Shaping a minibinder against protein-L-isoaspartate O-methyltransferase

The surface covered by this binder was an exposed strand edge, a short neighbouring helix and the surrounding loops on protein-L-isoaspartate O-methyltransferase from Actinomycetota. Every structure and every shift in binding here was computed, and none was checked by experiment.

Our target: MTEQLEARVEEAIAASPRRDFLPEKVKDRADEDRPLPIPRNQTNSQPTTVRDMLYLLDVPEGAKVLDVGSGSAWTTAILAHLTGPEGSVLGLEIEPELVEFGRANLAKVDRPWARVQQAVKGKLGHASEGPFDRILVSAGSRKLPPELVSQLAPGGIMVMPVAGQLWRVTKDENGKATIDRFGQYLFVPLR

Our starting design, an 82-residue minibinder: DDDNDYELYFKGIYKVEGKDAEVQLAYARNVGFYILFLFLDGKIYMYQKNDLDELLKFVKDDIKDFTDDIINKIYDYLKKYL

In silico complex, binder last:
């Protein structure tokens, strides 16, 4: 992890103020380093956890990015800053209320290369829009889903909570994935 | 619980690069992928293909010690599923 990557991530977070992605009830708590509630019993993730995920994900300018479990769209906005306008970010959210919440939040920033769509139940990712250079998953699973790995471009990186750890999946040019596991983290279940 | 997980077909321990490696073979029915996980030296590697023969050749080409002997043992085990 380089100091330049950390600086880019901090700049992207600063350009995407957390309070703009929170319900009115909890905006005053935006400075807390904790998960905060959003509709449908979901959370806006803990800032430290978001930093850890983005450091591992290493999003280059111009990247094509998938944001699974976009929720409040805070990570969607941060990712859009990291990619810049030559890249793209597709946020996916299963809950219709959270899709509308995330879209309203995302509209507050001028990043038209990022969008939120409703996920299709029983279908992970969005294969017809893929492959993706980077995939961020903000909900946990017991097992690494092969469906999302198949949507990762050669040379791509996916970061996902699996079995209580952050897994970084790096796909080489031949399609082999290497998995590194980090820390202990708690996330809501991937649906 | 919407289970998009894979079904484990095979699990074995083999010598790879002079170390014990656990090999797991699975099938994700909902997307039609055969998946091989290789647990080696504290790392996890994942290979996947739509075709089992292509998958095993992919692993063999990538891992020197993933020999025809290991492949034959995998096929012998899988006969119990067919």
């Amino acid at each position: 992890m380089t100091e330049q990557l950390e600086a880019r991530v901090e700049e992207a977070i600063a350009a995407s103020p957390r309070r703009d992605f929170l319900p009115e009830k909890v905006k005053d708590r935006a400075d807390e380093d904790r998960p905060l509630p959003i509709p449908r019993n979901q959370t806006n993730s803990q800032p430290t956890t978001v930093r850890d995920m983005l450091y591992l994900l290493d999003v280059p300018e111009g990247a094509k990015v998938l944001d699974v479990g976009s929720g409040s769209a805070w990570t969607t906005a941060i990712l859009a800053h990291l990619t810049g306008p030559e890249g793209s970010v597709l946020g996916l959210e299963i809950e219709p209320e959270l899709v509308e919440f995330g879209r309203a939040n995302l509209a507050k920033v001028d990043r038209p290369w990022a969008r939120v769509q409703q996920a299709v139940k029983g279908k992970l990712g969005h294969a017809s829009e893929g492959p993706f250079d980077r995939i961020l998953v903000s909900a946990g699973s017991r097992k690494l889903p092969p469906e999302l790995v198949s949507q990762l471009a050669p040379g791509g990186i996916m970061v996902m909570p699996v079995a209580g750890q952050l897994w970084r999946v790096t796909k080489d040019e031949n399609g082999k994935a290497t998995i590194d596991r980090f820390g202990q983290y708690l996330f809501v279940p991937l649906r | 619980d919407d289970d998009n997980d894979y079904e484990l077909y095979f699990k074995g321990i083999y010598k790879v690069e002079g170390k014990d490696a656990e090999v797991q073979l699975a099938y994700a029915r909902n997307v039609g992928f055969y998946i091989l996980f290789l647990f080696l030296d504290g790392k996890i590697y994942m290979y996947q293909k739509n075709d089992l023969d292509e998958l095993l050749k992919f692993v063999k080409d990538d891992i020197k010690d993933f020999t025809d002997d290991i492949i034959n043992k995998i096929y012998d085990y899988l006969k119990k599923y067919l």

Each mutant was made from the best design so far and compared with it. As we go, residues numbered above 100 are the target's, and all others are the binder's.

1. We began with I44W and D62Q. I44, on the binder's fourth strand, paired its backbone with I179 and touched R181, while D62 formed a salt bridge with K176. According to the prediction, these swaps made the binder far worse at holding the target. No reliable bound arrangement emerged. Tryptophan may have crowded the strand pairing, and glutamine gave up a charge, but their effects could not be separated.

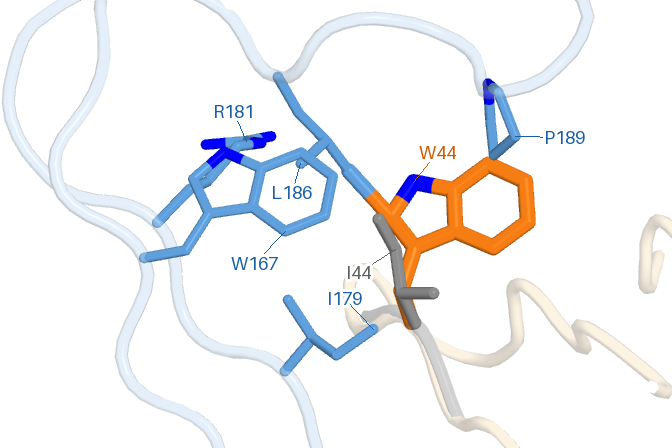
I44W near target W167, I179 and R181, with the old side chain gray, the new one orange and target residues blue. Throughout, dashed lines are the polar contacts of just the one model drawn; the description keeps to bonds found in a majority of the models.

2. Next came D5N and Q48F. D5, in the opening loop, formed a salt bridge with R142, and Q48, on the fourth strand, hydrogen-bonded to the P146 backbone. If these swaps were made, binding would be expected to suffer badly. Both polar links vanished, leaving N5 against P146 and F48 against V149. Perhaps the rigid ring fitted poorly, since nearby M46 also changed partners.

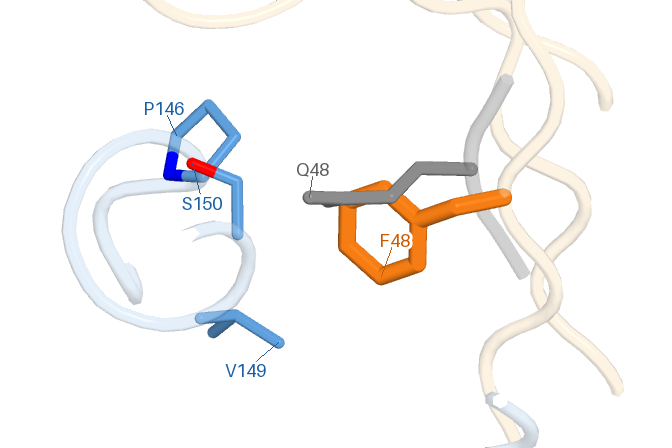
Q48F beside target P146, V149 and S150.

3. This mutant combined Y6P and F58L. Y6 touched P146 and made a backbone hydrogen bond to K143, while F58, on the first helix, covered N174, G175 and K176. Under these swaps, the modelled interaction was disfavoured. P6 kept only P146, and L58 just grazed N174. Proline lacks a backbone NH and leucine lacks a flat face, so either could have contributed.

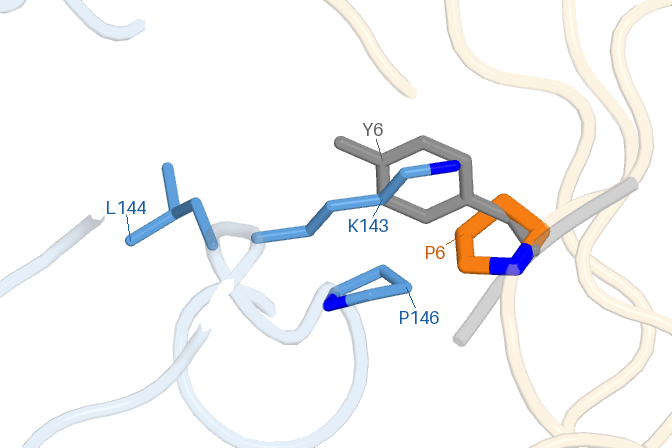
Y6P beside target K143, L144 and P146.

4. N4Y and D5G changed the opening loop, where N4 brushed L124 and D5 paired with R142. So, this mutant versus the best design so far: it was predicted to bind tighter, and both swaps were carried forward. Y4 spread over L124 and K143 through P146, and hydrogen-bonded to S141. G5 made no lasting contact, but D2 took over the R142 salt bridge. The ring plausibly buried more surface, perhaps helped by glycine's flexibility.

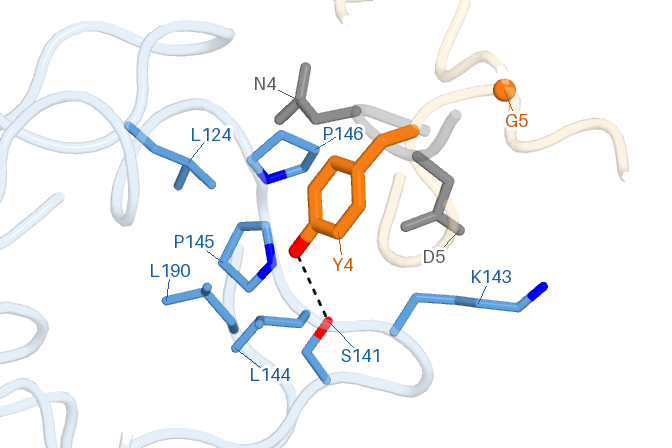
N4Y and D5G with target L124, S141 and K143 through P146.

5. K43M and M46I both fell on the fourth strand. K43 lightly touched D180, while M46 reached L144, V149 and I179 and paired its backbone with A177. Now, when it came to these swaps, predicted binding got far worse. M43 only skimmed the target strand. I46 kept the pairing but lost L144 and V149, suggesting that a short, branched side chain lacked the reach.

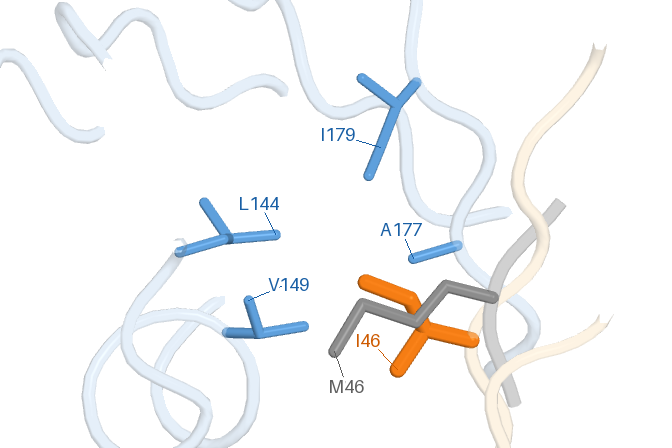
M46I among target L144, V149, A177 and I179.

6. Then came V31A, Y47I and D62G. Loop residue V31 touched P146, while Y47, on the fourth strand, and D62 both met K176. According to the prediction, this mutant was worse at holding the target. A31 touched E147, I47 stayed against K176, and G62 lost contact. Although D65 supplied a replacement salt bridge, Y45 left K176, so thinner cover around that lysine may have mattered.

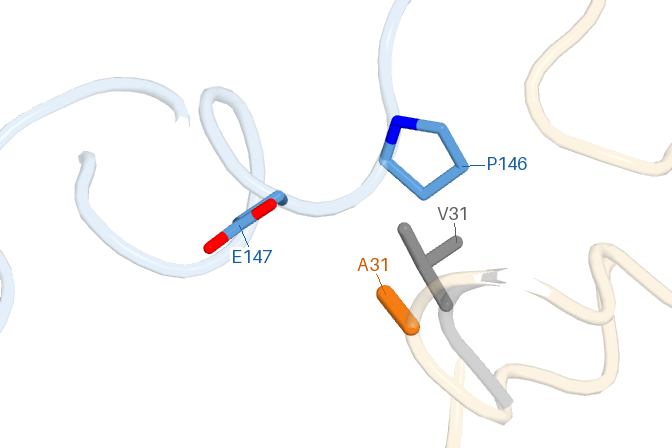
V31A beside target P146 and E147.

7. A26G, Q48M and F58W arrived together. A26, on the second strand, had no regular partner; Q48 bonded to P146 and touched V149; F58 covered N174 through K176. If these swaps were made, binding would be expected to improve, and all were kept. G26 stayed clear, M48 lay along P146, V149 and S150, and W58 covered the same turn as before. Y4 also reached R191. A flexible nonpolar chain and a broader ring plausibly fitted well, though no swap was isolated.

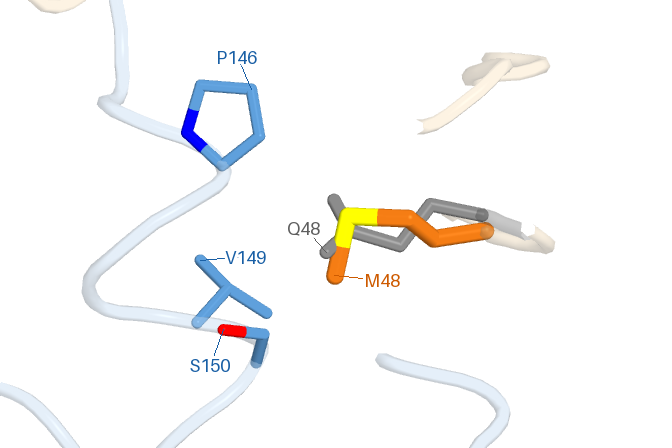
Q48M beside target P146, V149 and S150.

8. Y4Q and Y6H replaced the opening loop's tyrosines. Y4 lay against L124, L190 and R191, and Y6 against K143 and P146. In this mutant, the computed interaction was disfavoured. Q4 retained only L124, H6 hardly reached K143, and the hydrogen bonds at both positions disappeared. The smaller, more polar side chains probably covered these target loops less well.

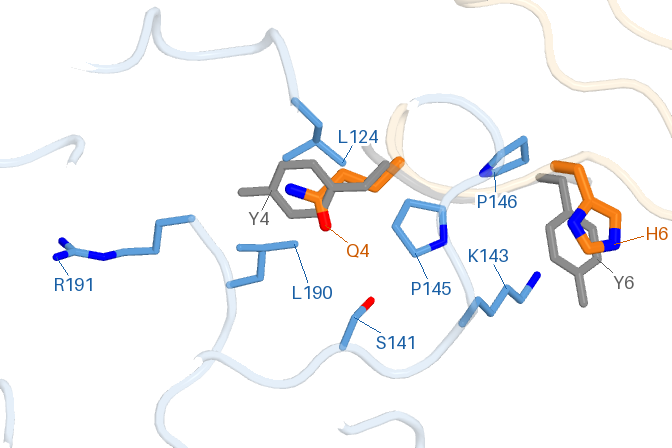
Y4Q and Y6H with target L124, K143, P146, L190 and R191.

9. Next were Y4N and W58L, with Y4 resting on L124, L190 and R191, and W58 on N174 through K176. So, against the best design so far, this mutant was predicted to bind much more weakly. N4 merely brushed P145, as L58 did N174, and Y6 and N30 lost hydrogen bonds. Removing large rings from separate edges of the interface may have loosened the whole fit.

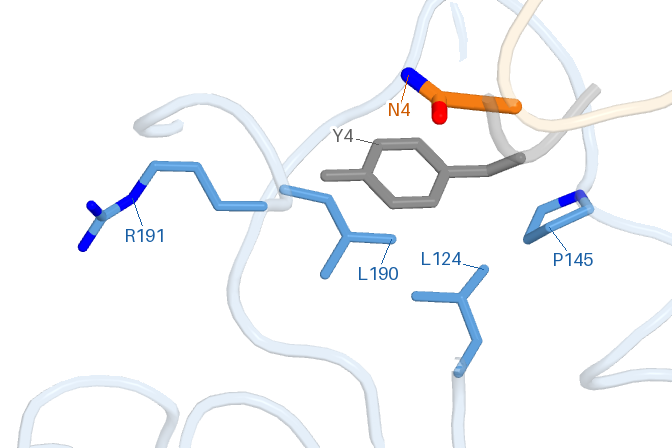
Y4N with target L124, P145, L190 and R191.

10. This mutant carried V31H, F33Q and Y47D. V31 touched E147, F33 on the third strand touched S150, and Y47 lay against K176 and hydrogen-bonded to it. With these swaps, predicted binding got far worse. The binder could not be placed with confidence, so there were no new contacts to read. Trading nonpolar surface for polar groups might have harmed both the interface and the binder's sheet.

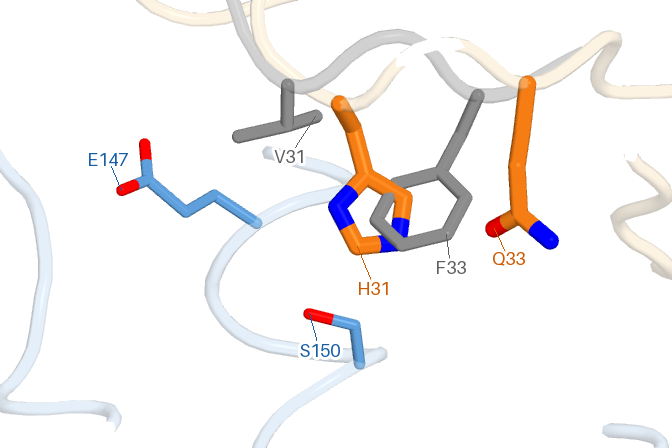
V31H and F33Q beside target E147 and S150.

11. L36V and L38I changed third-strand leucines that had no sustained contact with the target. According to the prediction, they made the binder better at holding it, and both were carried forward. Neither new residue engaged the target, while Y4 lost its hydrogen bond to R191 and F37 left I179. The contacts did not explain the gain. Beta-branched residues suit strands, so a steadier sheet was one possibility.

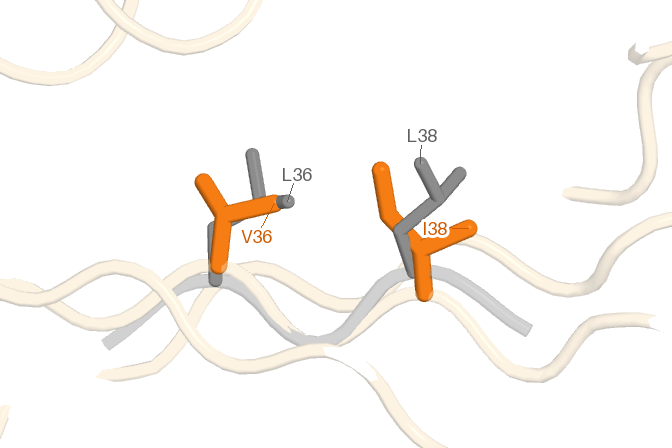
L36V and L38I, with no target residue close enough to draw.

12. Then we had V31L and W58Y, where V31 met E147 and W58 covered N174 through K176. If these swaps were made, binding would be expected to weaken. L31 added P146, but F33 left S150. Y58 hydrogen-bonded to the N174 backbone and no longer lay across the turn. That bond was perhaps a poor exchange for broad contact.

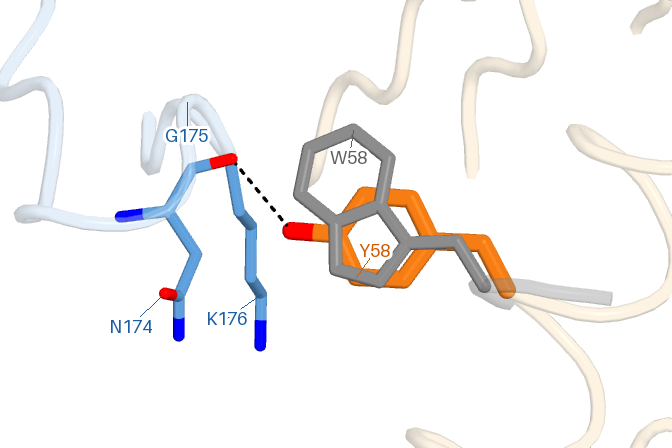
W58Y beside target N174, G175 and K176.

13. K73E and L78V sat on the second helix, where neither original residue engaged the target. Under these swaps, the modelled interaction was essentially unaffected, and they were not kept. Y4 regained its bond to R191, but E73 and V78 stayed off the interface, which probably explained why even a charge reversal mattered little.

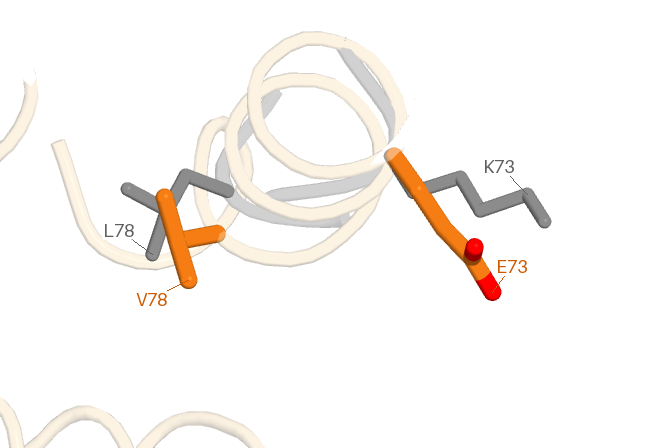
K73E and L78V, with no target residue near enough to show.

14. Y4Q, N30E and K43Y came next. Y4 touched G122, L124 and R191, loop residue N30 hydrogen-bonded to E147, and K43 formed a salt bridge with D180. So, this mutant versus the best design so far: far weaker predicted binding. Q4 made only glancing contacts, E30 scarcely met E147, and Y43 leaned on D180 with no charge to offer. Lost ring contact, repulsion between glutamates and the missing salt bridge could all have contributed.

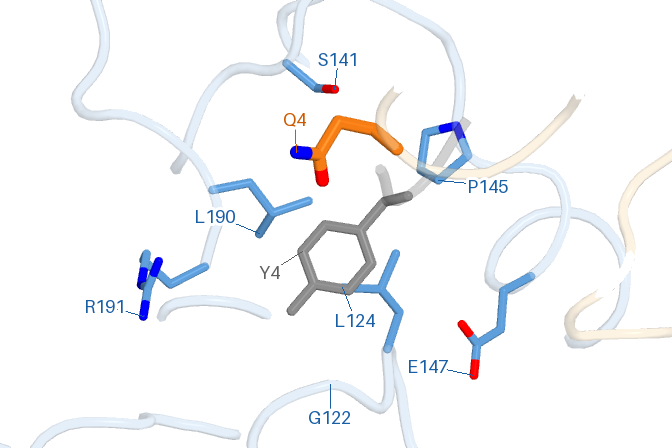
Y4Q with target G122, L124, S141, P145 and R191.

15. This mutant combined D2G, I35R and K43R. D2 by now had no stable partner, I35 on the third strand touched P146, and K43 paired with D180. When it came to these swaps, computed binding got worse. G2 stayed free, R43 kept the salt bridge, and R35 added a hydrogen bond to the L144 backbone. However, Y4 left G122 and R191, and Y6 lost its bond to K143, suggesting a disturbed opening loop.

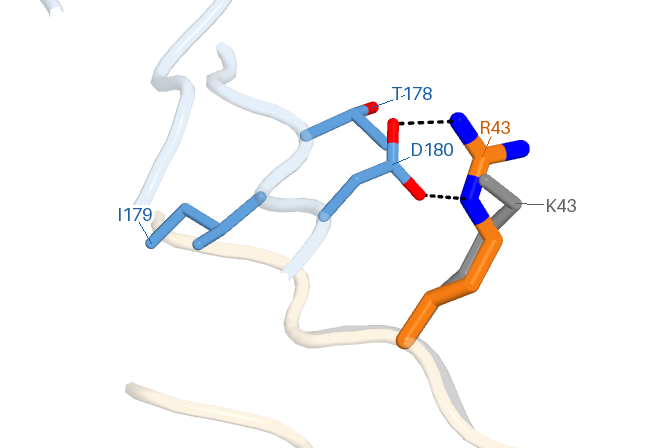
K43R beside target T178, I179 and D180.

16. K43R also appeared with Y47D and W58D. K43 paired with D180, Y47 held K176, and W58 covered N174 through K176. According to the prediction, the binder became far worse at holding the target. No trustworthy complex emerged. Aspartates might seem natural partners for K176, but they probably could not replace rings lying along its hydrocarbon stem and the adjoining backbone.

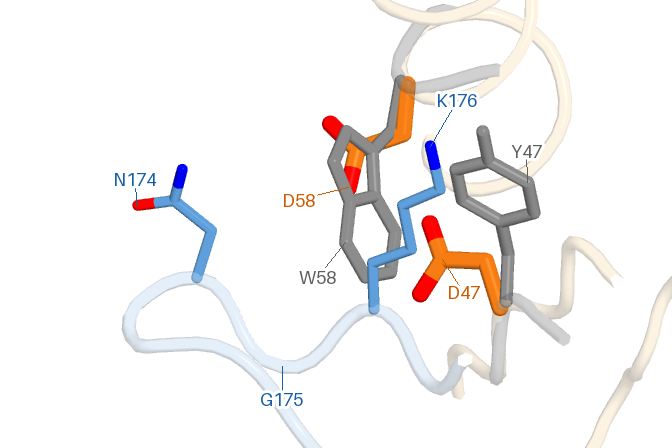
W58D and Y47D laid onto the earlier design's pose, beside target N174, G175 and K176.

17. Y4N, Y47F and W58L altered the rings that met, respectively, the L124 patch, K176 and the N174 turn. If these swaps were made, binding would be expected to be severely compromised. N4 kept only L124, F47 touched K176 without a hydrogen bond, and L58 hardly reached N174. As in mutant 9, lost aromatic surface was a likely cause, and the hydroxyl's share remained unknown.

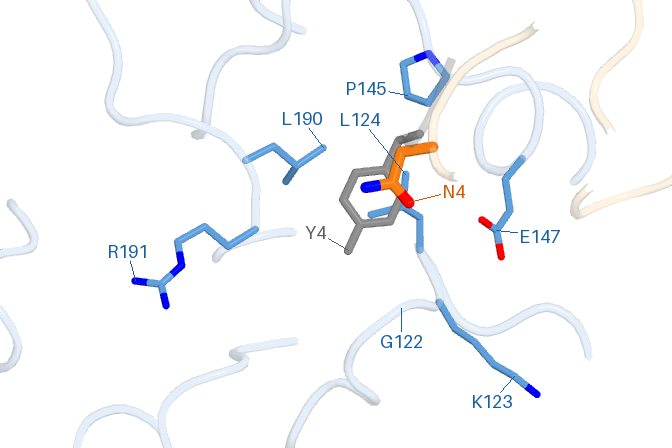
Y4N with target G122, L124, L190 and R191.

18. E17D and N50K changed loop residues with no persistent target partners. Under these swaps, the predicted interaction was about the same, and they were not kept. Neither D17 nor K50 found a partner, presumably because both lay outside the binding face.

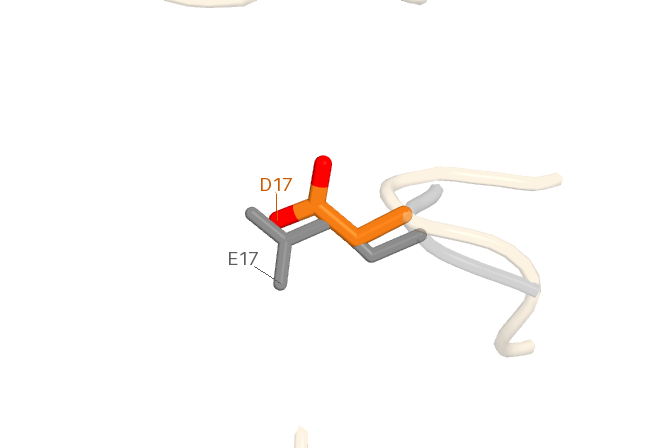
E17D, with no target residue close enough to appear.

The best design overall was mutant 11, carrying N4Y, D5G, A26G, L36V, L38I, Q48M and F58W. It had a confidently modelled interface and was predicted to bind far better than the start.

Its sequence: DDDYGYELYFKGIYKVEGKDAEVQLGYARNVGFYIVFIFLDGKIYMYMKNDLDELLKWVKDDIKDFTDDIINKIYDYLKKYL

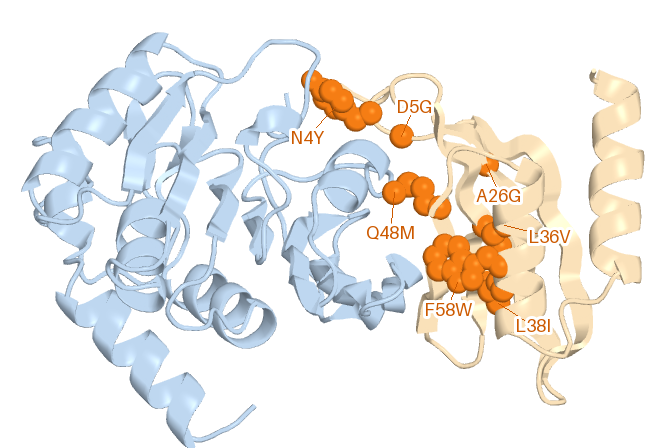
The whole final complex, with the target pale blue, the binder pale orange and side chains that differ from the start as orange spheres.

So what did this target want? The predictions favoured a binder strand paired with the target's edge, I44 with I179 and M46 with A177, flanked by aromatic rings: Y4 against G122, L124 and R191, Y6 against K143 and P146, and W58 across N174 through K176. At the target's short helix, they favoured flexible methionines at 46 and 48, supported by nonpolar V31, F33 and I35. Polar partners completed the fit, with K43 meeting D180, N30 meeting E147, and Y47 and D62 meeting K176. Away from the interface, they preferred the beta-branched pair at 36 and 38.

Because swaps always came in groups, each single-position preference remained an inference. With that caution, the predictions argued against shrinking the rings at 4, 6, 47 and 58, putting bulky rings at 44 or 48, branching at 46, and removing the charges that faced target D180 and K176.